Engineer: The target is a GIY-YIG nuclease family protein from Pseudomonas aeruginosa: MIDLETRAENGERLKLTPEQKMRMVRAIRATTNIYFIFAPQHRLIKIGQALDVNKRLSSLRSGSPAVLNLLACVRFFGDLEAFLHKRLEAYHSHGEWFRAEDLVLDVVESAQDSGVSGIMKSLQVDIASLPA

The starting design is an 81-residue minibinder: QPKMSEGEFLRKASENLDDLEVWVKPDPDRPFDMDEPGIEYLVKLIYTPTGDAREATVVNINGVLTAFEVRQVDANAPFSQ

Backbone model:
């Protein structure tokens, strides 16, 4: 009864290959924005992704008394957040937070000026060499 | 259950594809075919270990699967449309 209605409303489960499932994941990932949020009192930059960055920022602000400033926001079809976390790991503090210094600041400034192309220049990486 | 951030969801899903379920709102006149261009499908991606889910409209545009109207949803909720 309730279970039957719930199952009917949940539709049909697809039998997808791992590659087909990854296409779904990539499609959703492409709808996100990579953001850089600065916490000046702590001198940290949060590097994350969100469907709606303004809503994400509002949520972070309501969970913390700290001042939080959105410094940059970019779009990319690949897994840019994971790539940035790896390349900037030397500056990692905790969670998704990185010390706001040196290469991290260069990356943010380049993102502000030239988006993903600027980020890749800052990191001296050929954008064409990243997986799609 | 705790809800994952978008980055956590996408990372977990991509690393554990066997744990990712994909459901479609059925349309008898348009069976699901992710390679059929121009047909919009309403889908739900469920990461089964946590029950965290995303609902989206997907369409194949020029060979590329494109999503929009992505929302975080309860895995057991009915499709929104």
């Amino acid at each position: 009864m309730i279970d039957l209605e719930t199952r009917a409303e949940n539709g049909e489960r697809l039998k997808l290959t791992p590659e087909q499932k990854m296409r779904m994941v990539r499609a959703i990932r492409a709808t996100t924005n990579i953001y850089f949020i600065f916490a000046p009192q702590h001198r940290l930059i949060k590097i994350g992704q969100a469907l709606d960055v303004n809503k994400r920022l509002s949520s972070l602000r309501s969970g913390s008394p700290a001042v939080l400033n959105l410094l940059a926001c970019v779009r990319f079809f690949g897994d840019l957040e994971a790539f940035l976390h790896k390349r900037l790991e030397a500056y990692h503090s905790h969670g998704e937070w990185f010390r706001a210094e040196d290469l991290v600041l260069d990356v943010v400034e380049s993102a502000q000026d030239s988006g993903v192309s600027g980020i890749m220049k800052s990191l001296q990486v050929d954008i064409a060499s990243l997986p799609a | 259950q705790p809800k994952m951030s978008e980055g956590e969801f996408l990372r977990k899903a991509s690393e554990n594809l066997d744990d990712l379920e994909v459901w479609v709102k059925p349309d008898p006149d348009r069976p699901f075919d992710m390679d059929e261009p121009g047909i919009e499908y309403l889908v739900k991606l469920i990461y089964t270990p946590t029950g965290d889910a995303r609902e989206a409209t997907v369409v194949n545009i020029n060979g590329v699967l494109t999503a929009f109207e992505v929302r975080q949803v309860d895995a057991n909720a009915p499709f929104s449309q």

How does it sit?

Analyst: The binder's first strand pairs with the target backbone, V22 with target L14 and V24 with target E12. Binder L10, L17, F32, V43, L45, L65, A67 and V70 cover the target's helical stretch from P18 to T31, including hydrophobic M24 and I28. Binder E6 rests against target L51, and binder D35 forms a salt bridge with target R23. All structures and binding outcomes here are computed, not measured.

Engineer: What is your verdict on the candidate W23F+M34I+L65A?

Analyst: Favourable; predicted binding goes up, and this becomes the reference. On the first strand, F23 keeps tryptophan's contacts with target E12 and R13, trading G11 for L4 and N10. Loop residue I34 and strand residue A65 both touch target R23, giving up other contacts on that helix. Less bulk may let the binder settle better, but no substitution can be credited alone.

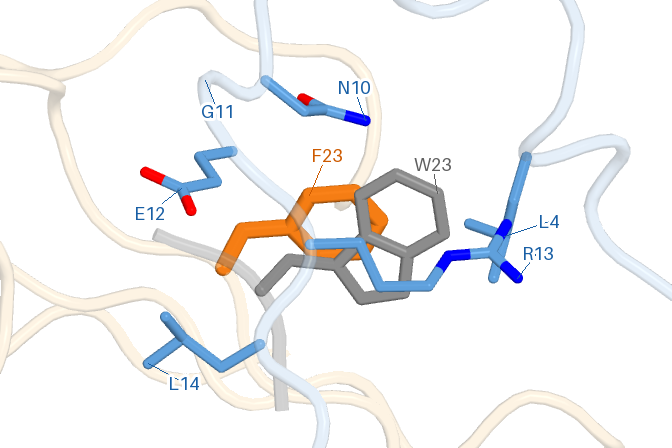
W23F beside target L4, N10, E12 and R13, with the old side chain gray, the new one orange and target residues blue. Throughout, dashed lines are the polar contacts of just the one model drawn; the description keeps to bonds found in a majority of the models.

Engineer: Explain what I46G+F79H does to binding.

Analyst: It severely impairs predicted binding. In the reference, I46 lies against target I2 and loop residue F79 against target N10. The candidate has no reliable pose, so its contacts cannot be read. Glycine removes a hydrophobic side chain and may destabilize the binder's second strand.

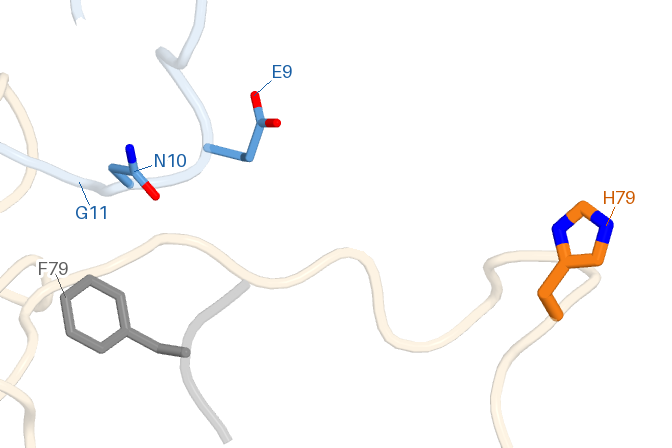
F79H overlaid on the reference pose, near target E9, N10 and G11.

Engineer: With I34A+V70M+A75K, would the binder hold on more firmly?

Analyst: No, far less firmly in the prediction. All three sit in loops. A34 loses target R23, M70 keeps target I28 and L51 but loses T31, and K75 gives up alanine's contact with target I2. Thinner packing at several sites may explain the drop.

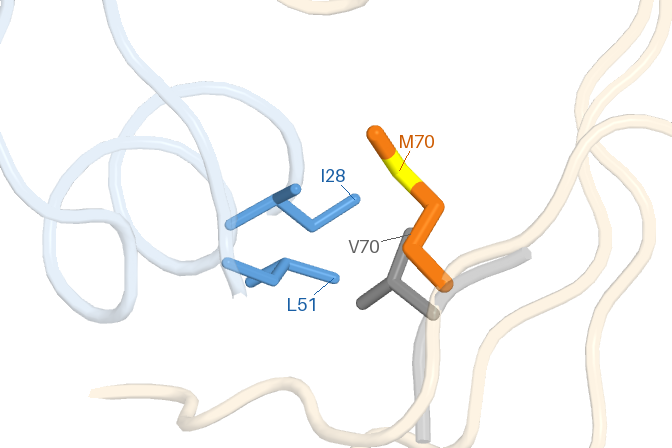
V70M with target I28 and L51.

Engineer: Would R54P+F79Y help or hurt the interaction?

Analyst: Hurt, and badly, by the prediction. R54 only grazes target I28, but proline removes a backbone NH and could distort the third strand. Y79 has just a faint contact with target N10, where phenylalanine packs. The pose shifts, and binder contacts with target L4 and L51 are lost.

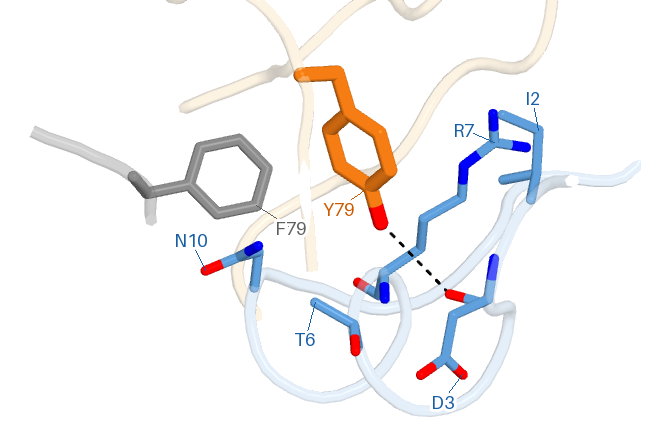
F79Y near target I2, R7 and N10.

Engineer: Can you tell me whether L17Y+F23L+F79W damages the interface?

Analyst: Yes, predicted binding suffers greatly, and no dependable pose emerges. In the reference, loop residue L17 nestles among target P18, K21 and M22, while F23 and F79 meet the target around N10. Larger rings at 17 and 79 might crowd these sites, and L23 lacks phenylalanine's flat face, but the cause is unresolved.

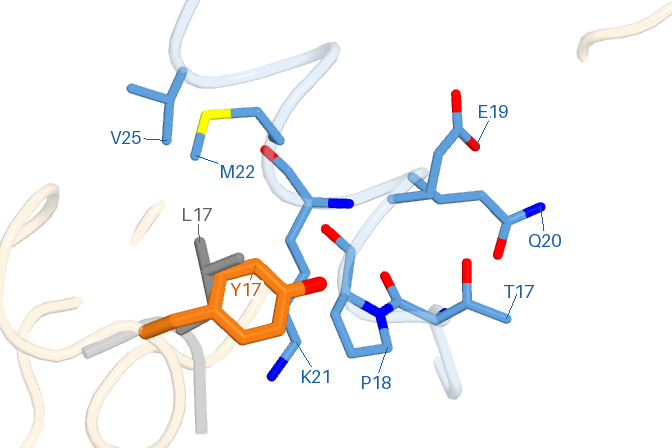
L17Y overlaid on the reference pose, near target P18, K21 and M22.

Engineer: How do you judge E6K+A75D?

Analyst: Unfavourable; predicted binding goes down. On the first helix, E6 lies against target T32, A50 and L51. K6 leaves them to hydrogen-bond with the backbone of target I28, and binder V70 also loses target L51. D75 gains a salt bridge with target R7, which apparently does not make up for leaving the L51 patch.

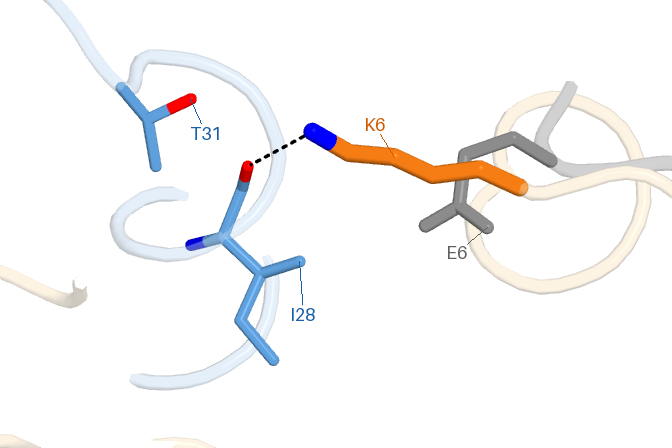
E6K with target I28 and T31.

Engineer: What does S14Y+P49F+A67M do to binding?

Analyst: It is predicted to impair it sharply. Helix residue Y14 extends from target M22 to V25 and R26, and strand residue M67 adds target M24 to A27 and I28. F49 loses proline's faint contact with target M1. The added bulk may prop the partners apart, since binder E6 loses target L51 and binder L20 stops packing against target K21.

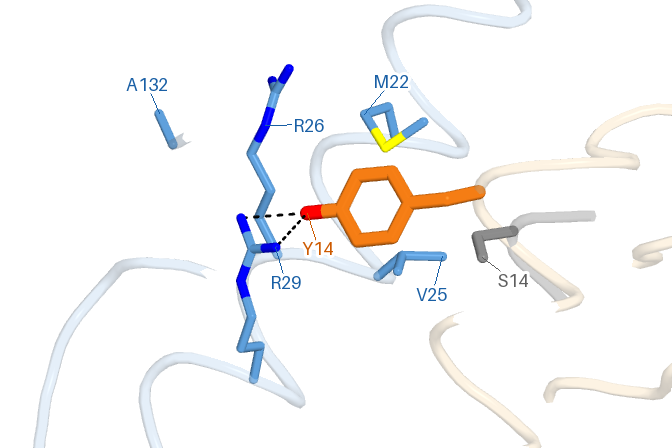
S14Y with target M22, V25 and R26.

Engineer: Would L17V+I34Q+T48I give a firmer hold?

Analyst: No, the modelled hold is weaker. V17 keeps leucine's partners, Q34 adds hydrogen bonds to target R23 and the Q20 backbone, and I48 only brushes target I2, where threonine packs. Binder L45 loses target M24, so the new polar bonds may not repay the lost hydrophobic packing.

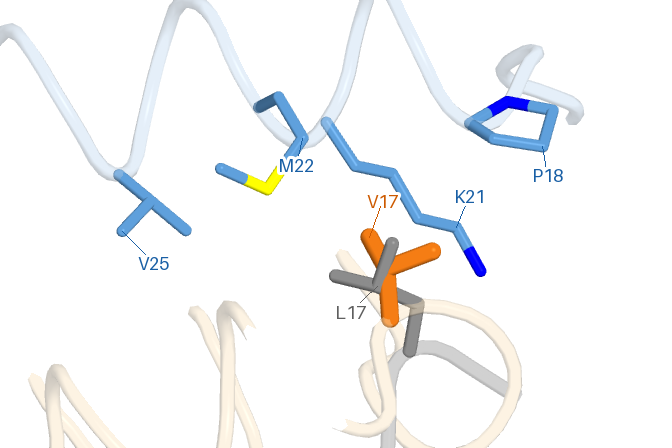
L17V with target P18, K21 and M22.

Engineer: Does P26D+I34V+A67S help or hurt?

Analyst: It hurts predicted binding heavily. Loop residue D26 keeps target G11 and hydrogen-bonds to the E12 backbone, but brings negative charge close to that glutamate. V34 only skims target R23. S67 adds hydrogen bonds to the backbone of target A27 and I28, while binder F32 and L45 both lose target M24. Repulsion and poorer hydrophobic burial are plausible causes.

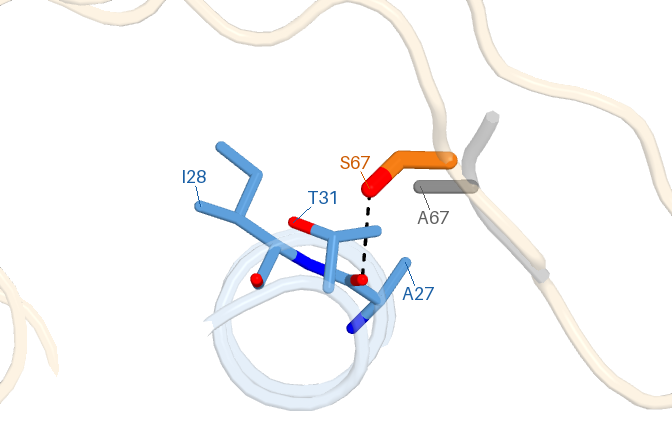
A67S with target A27, I28 and T31.

Engineer: Is V24N+D35Q+Q72W damaging to the interface?

Analyst: Yes, binding is expected to suffer. N24 preserves the backbone pairing with target E12 but sets a polar amide against target L14. Q35 gives up the salt bridge with target R23, and position 72 makes no lasting contact either way. The first two changes seem the likelier costs.

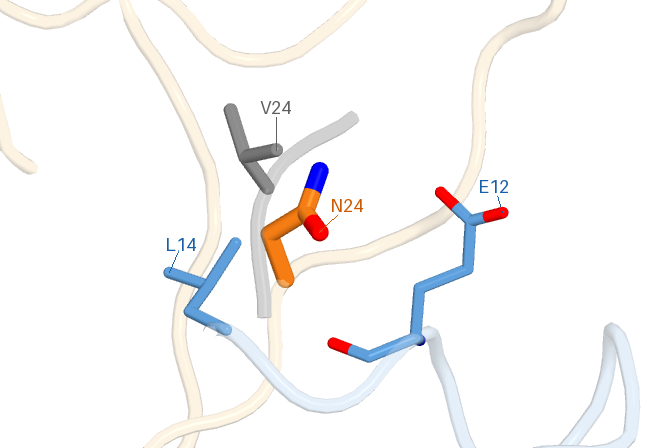
V24N with target E12 and L14.

Engineer: What verdict would you give L10F+R54K+A75D?

Analyst: Strongly unfavourable; predicted binding falls. Helix residue F10 keeps target I28 and R29 and reaches L51, while K54 and D75 have no stable contacts. The pose moves, with binder E6 losing target L51 and binder E21 and F23 losing target L4. The ring may be too large for this spot, though it is not tested alone.

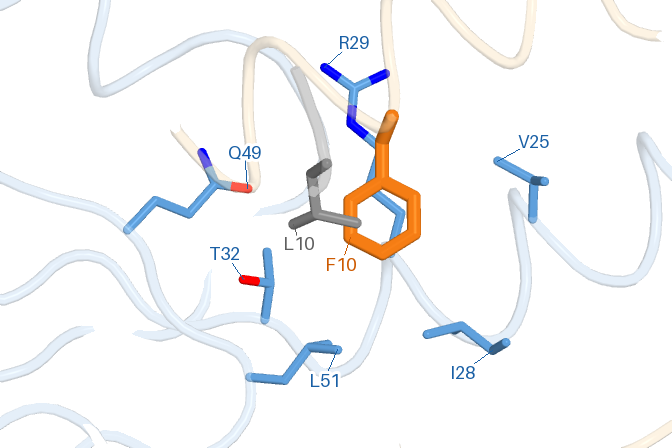
L10F with target I28, R29 and L51.

Engineer: Explain the effect of V22T+T48V.

Analyst: It leaves predicted binding about unchanged, so the reference stays. T22 keeps the backbone pairing with target L14 and the contact with L16, exchanging packing on M24 for L14. Threonine's branched shape resembles valine's, which may explain the tolerance. V48 loosens the contact with target I2 at no apparent cost.

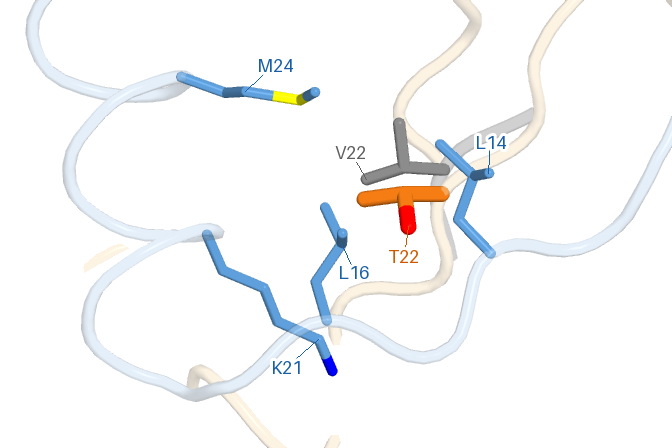
V22T with target L14, L16 and M24.

Engineer: Would the binder grip more firmly with E6D+P78I?

Analyst: Yes, the predicted grip is firmer, and this becomes the reference. The shorter D6 gives up target T32, keeps A50 and L51, and gains a hydrogen bond to the L51 backbone, presumably from carboxylate to NH. Binder R11 also gains a salt bridge with target E96. I78 has no lasting target contact, which points toward D6, although an indirect effect of removing proline remains possible.

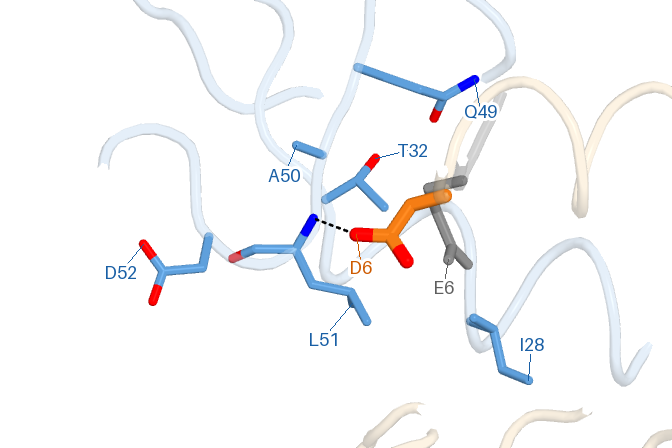
E6D with target Q49, A50 and L51.

Engineer: Would D6L+D18E help or hurt?

Analyst: Hurt, by a wide predicted margin, leaving no trustworthy pose. Leucine's side chain cannot make aspartate's hydrogen bond to target L51. Loop residue D18 only grazes target K21 and keeps its charge as glutamate, so position 6 is the likelier cause.

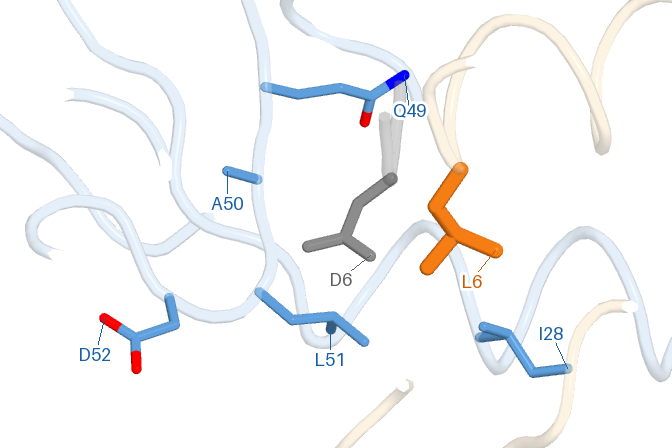
D6L overlaid on the reference pose, near target Q49, A50 and L51.

Engineer: Can you tell whether S5Q+F23I+I34E harms the interface?

Analyst: Yes, modelled binding suffers. Q5 packs more fully against target R56, and I23 leaves target R13 for R7 and G11. E34 hydrogen-bonds to target Q20 and forms a salt bridge with R23, but binder D35 loses its own bridge to that arginine. Isoleucine's contact with target M24 also goes, so the exchange may cost packing without adding charge pairing.

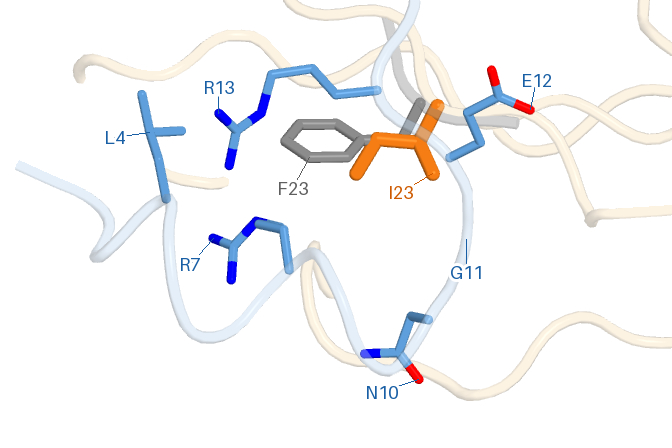
F23I with target R7, G11, E12 and R13.

Engineer: And your verdict on F32M+F79Q?

Analyst: Neutral; predicted binding is flat, and the reference stays. Loop residue M32 only brushes target L14, where phenylalanine covers L14 and M24. Q79 leaves target N10 and G11, and binder I34 picks up target L16. The contacts do not readily explain the tolerance, but neither ring seems essential.

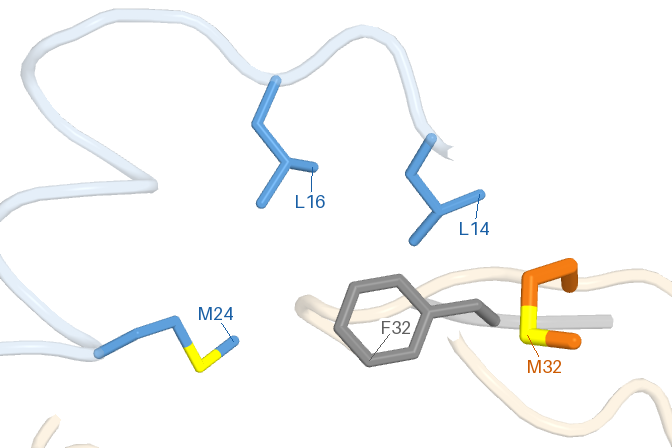
F32M with target L14, L16 and M24.

Engineer: What does K44H+N76Q do to binding?

Analyst: It greatly impairs predicted binding. On the second strand, H44 swaps a faint contact with target N10 for one with R13, and loop residue Q76 loses target R7. Binder V22 now pairs with the backbone of target L16 instead of L14. That slip in strand register may explain the loss, though why these substitutions produce it is unclear.

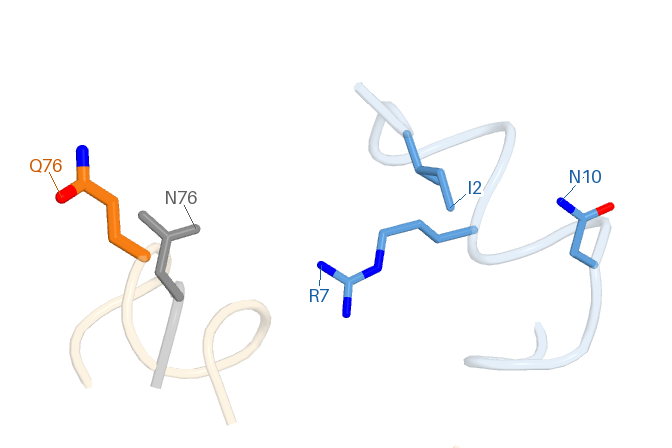
N76Q near target I2, R7 and N10.

Engineer: Which design comes out best overall?

Analyst: The one carrying E6D+W23F+M34I+L65A+P78I, with a confidently modelled interface and far better predicted binding than the start: QPKMSDGEFLRKASENLDDLEVFVKPDPDRPFDIDEPGIEYLVKLIYTPTGDAREATVVNINGVATAFEVRQVDANAIFSQ

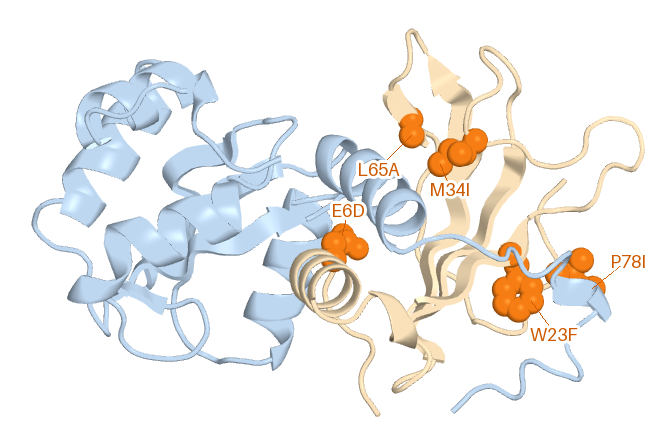
The final complex, with the target pale blue, the binder pale orange and side chains that differ from the start as orange spheres.

Engineer: So what does this target want from a binder?

Analyst: The predictions favor a strand paired in register, binder 22 with target L14 and binder 24 with target E12. Valine suits both, threonine is tolerated at 22, and phenylalanine is the preferred neighbour at 23.

Along the target helix, they favor modestly sized nonpolar side chains: binder L10, L17, I34, L45, A65, A67 and V70, with target M24 and I28 well covered. Around that patch, they favor a short hydrogen-bond acceptor, binder D6, at the target L51 backbone, and salt bridges from binder D35 to target R23 and binder R11 to target E81 and E96.

They disfavor extra bulk against the helix, acidic residues near target E12, glycine or proline in the binder's strands, and polar bonds gained at the expense of hydrophobic packing. Because every candidate combines substitutions, these preferences for individual positions remain inferences.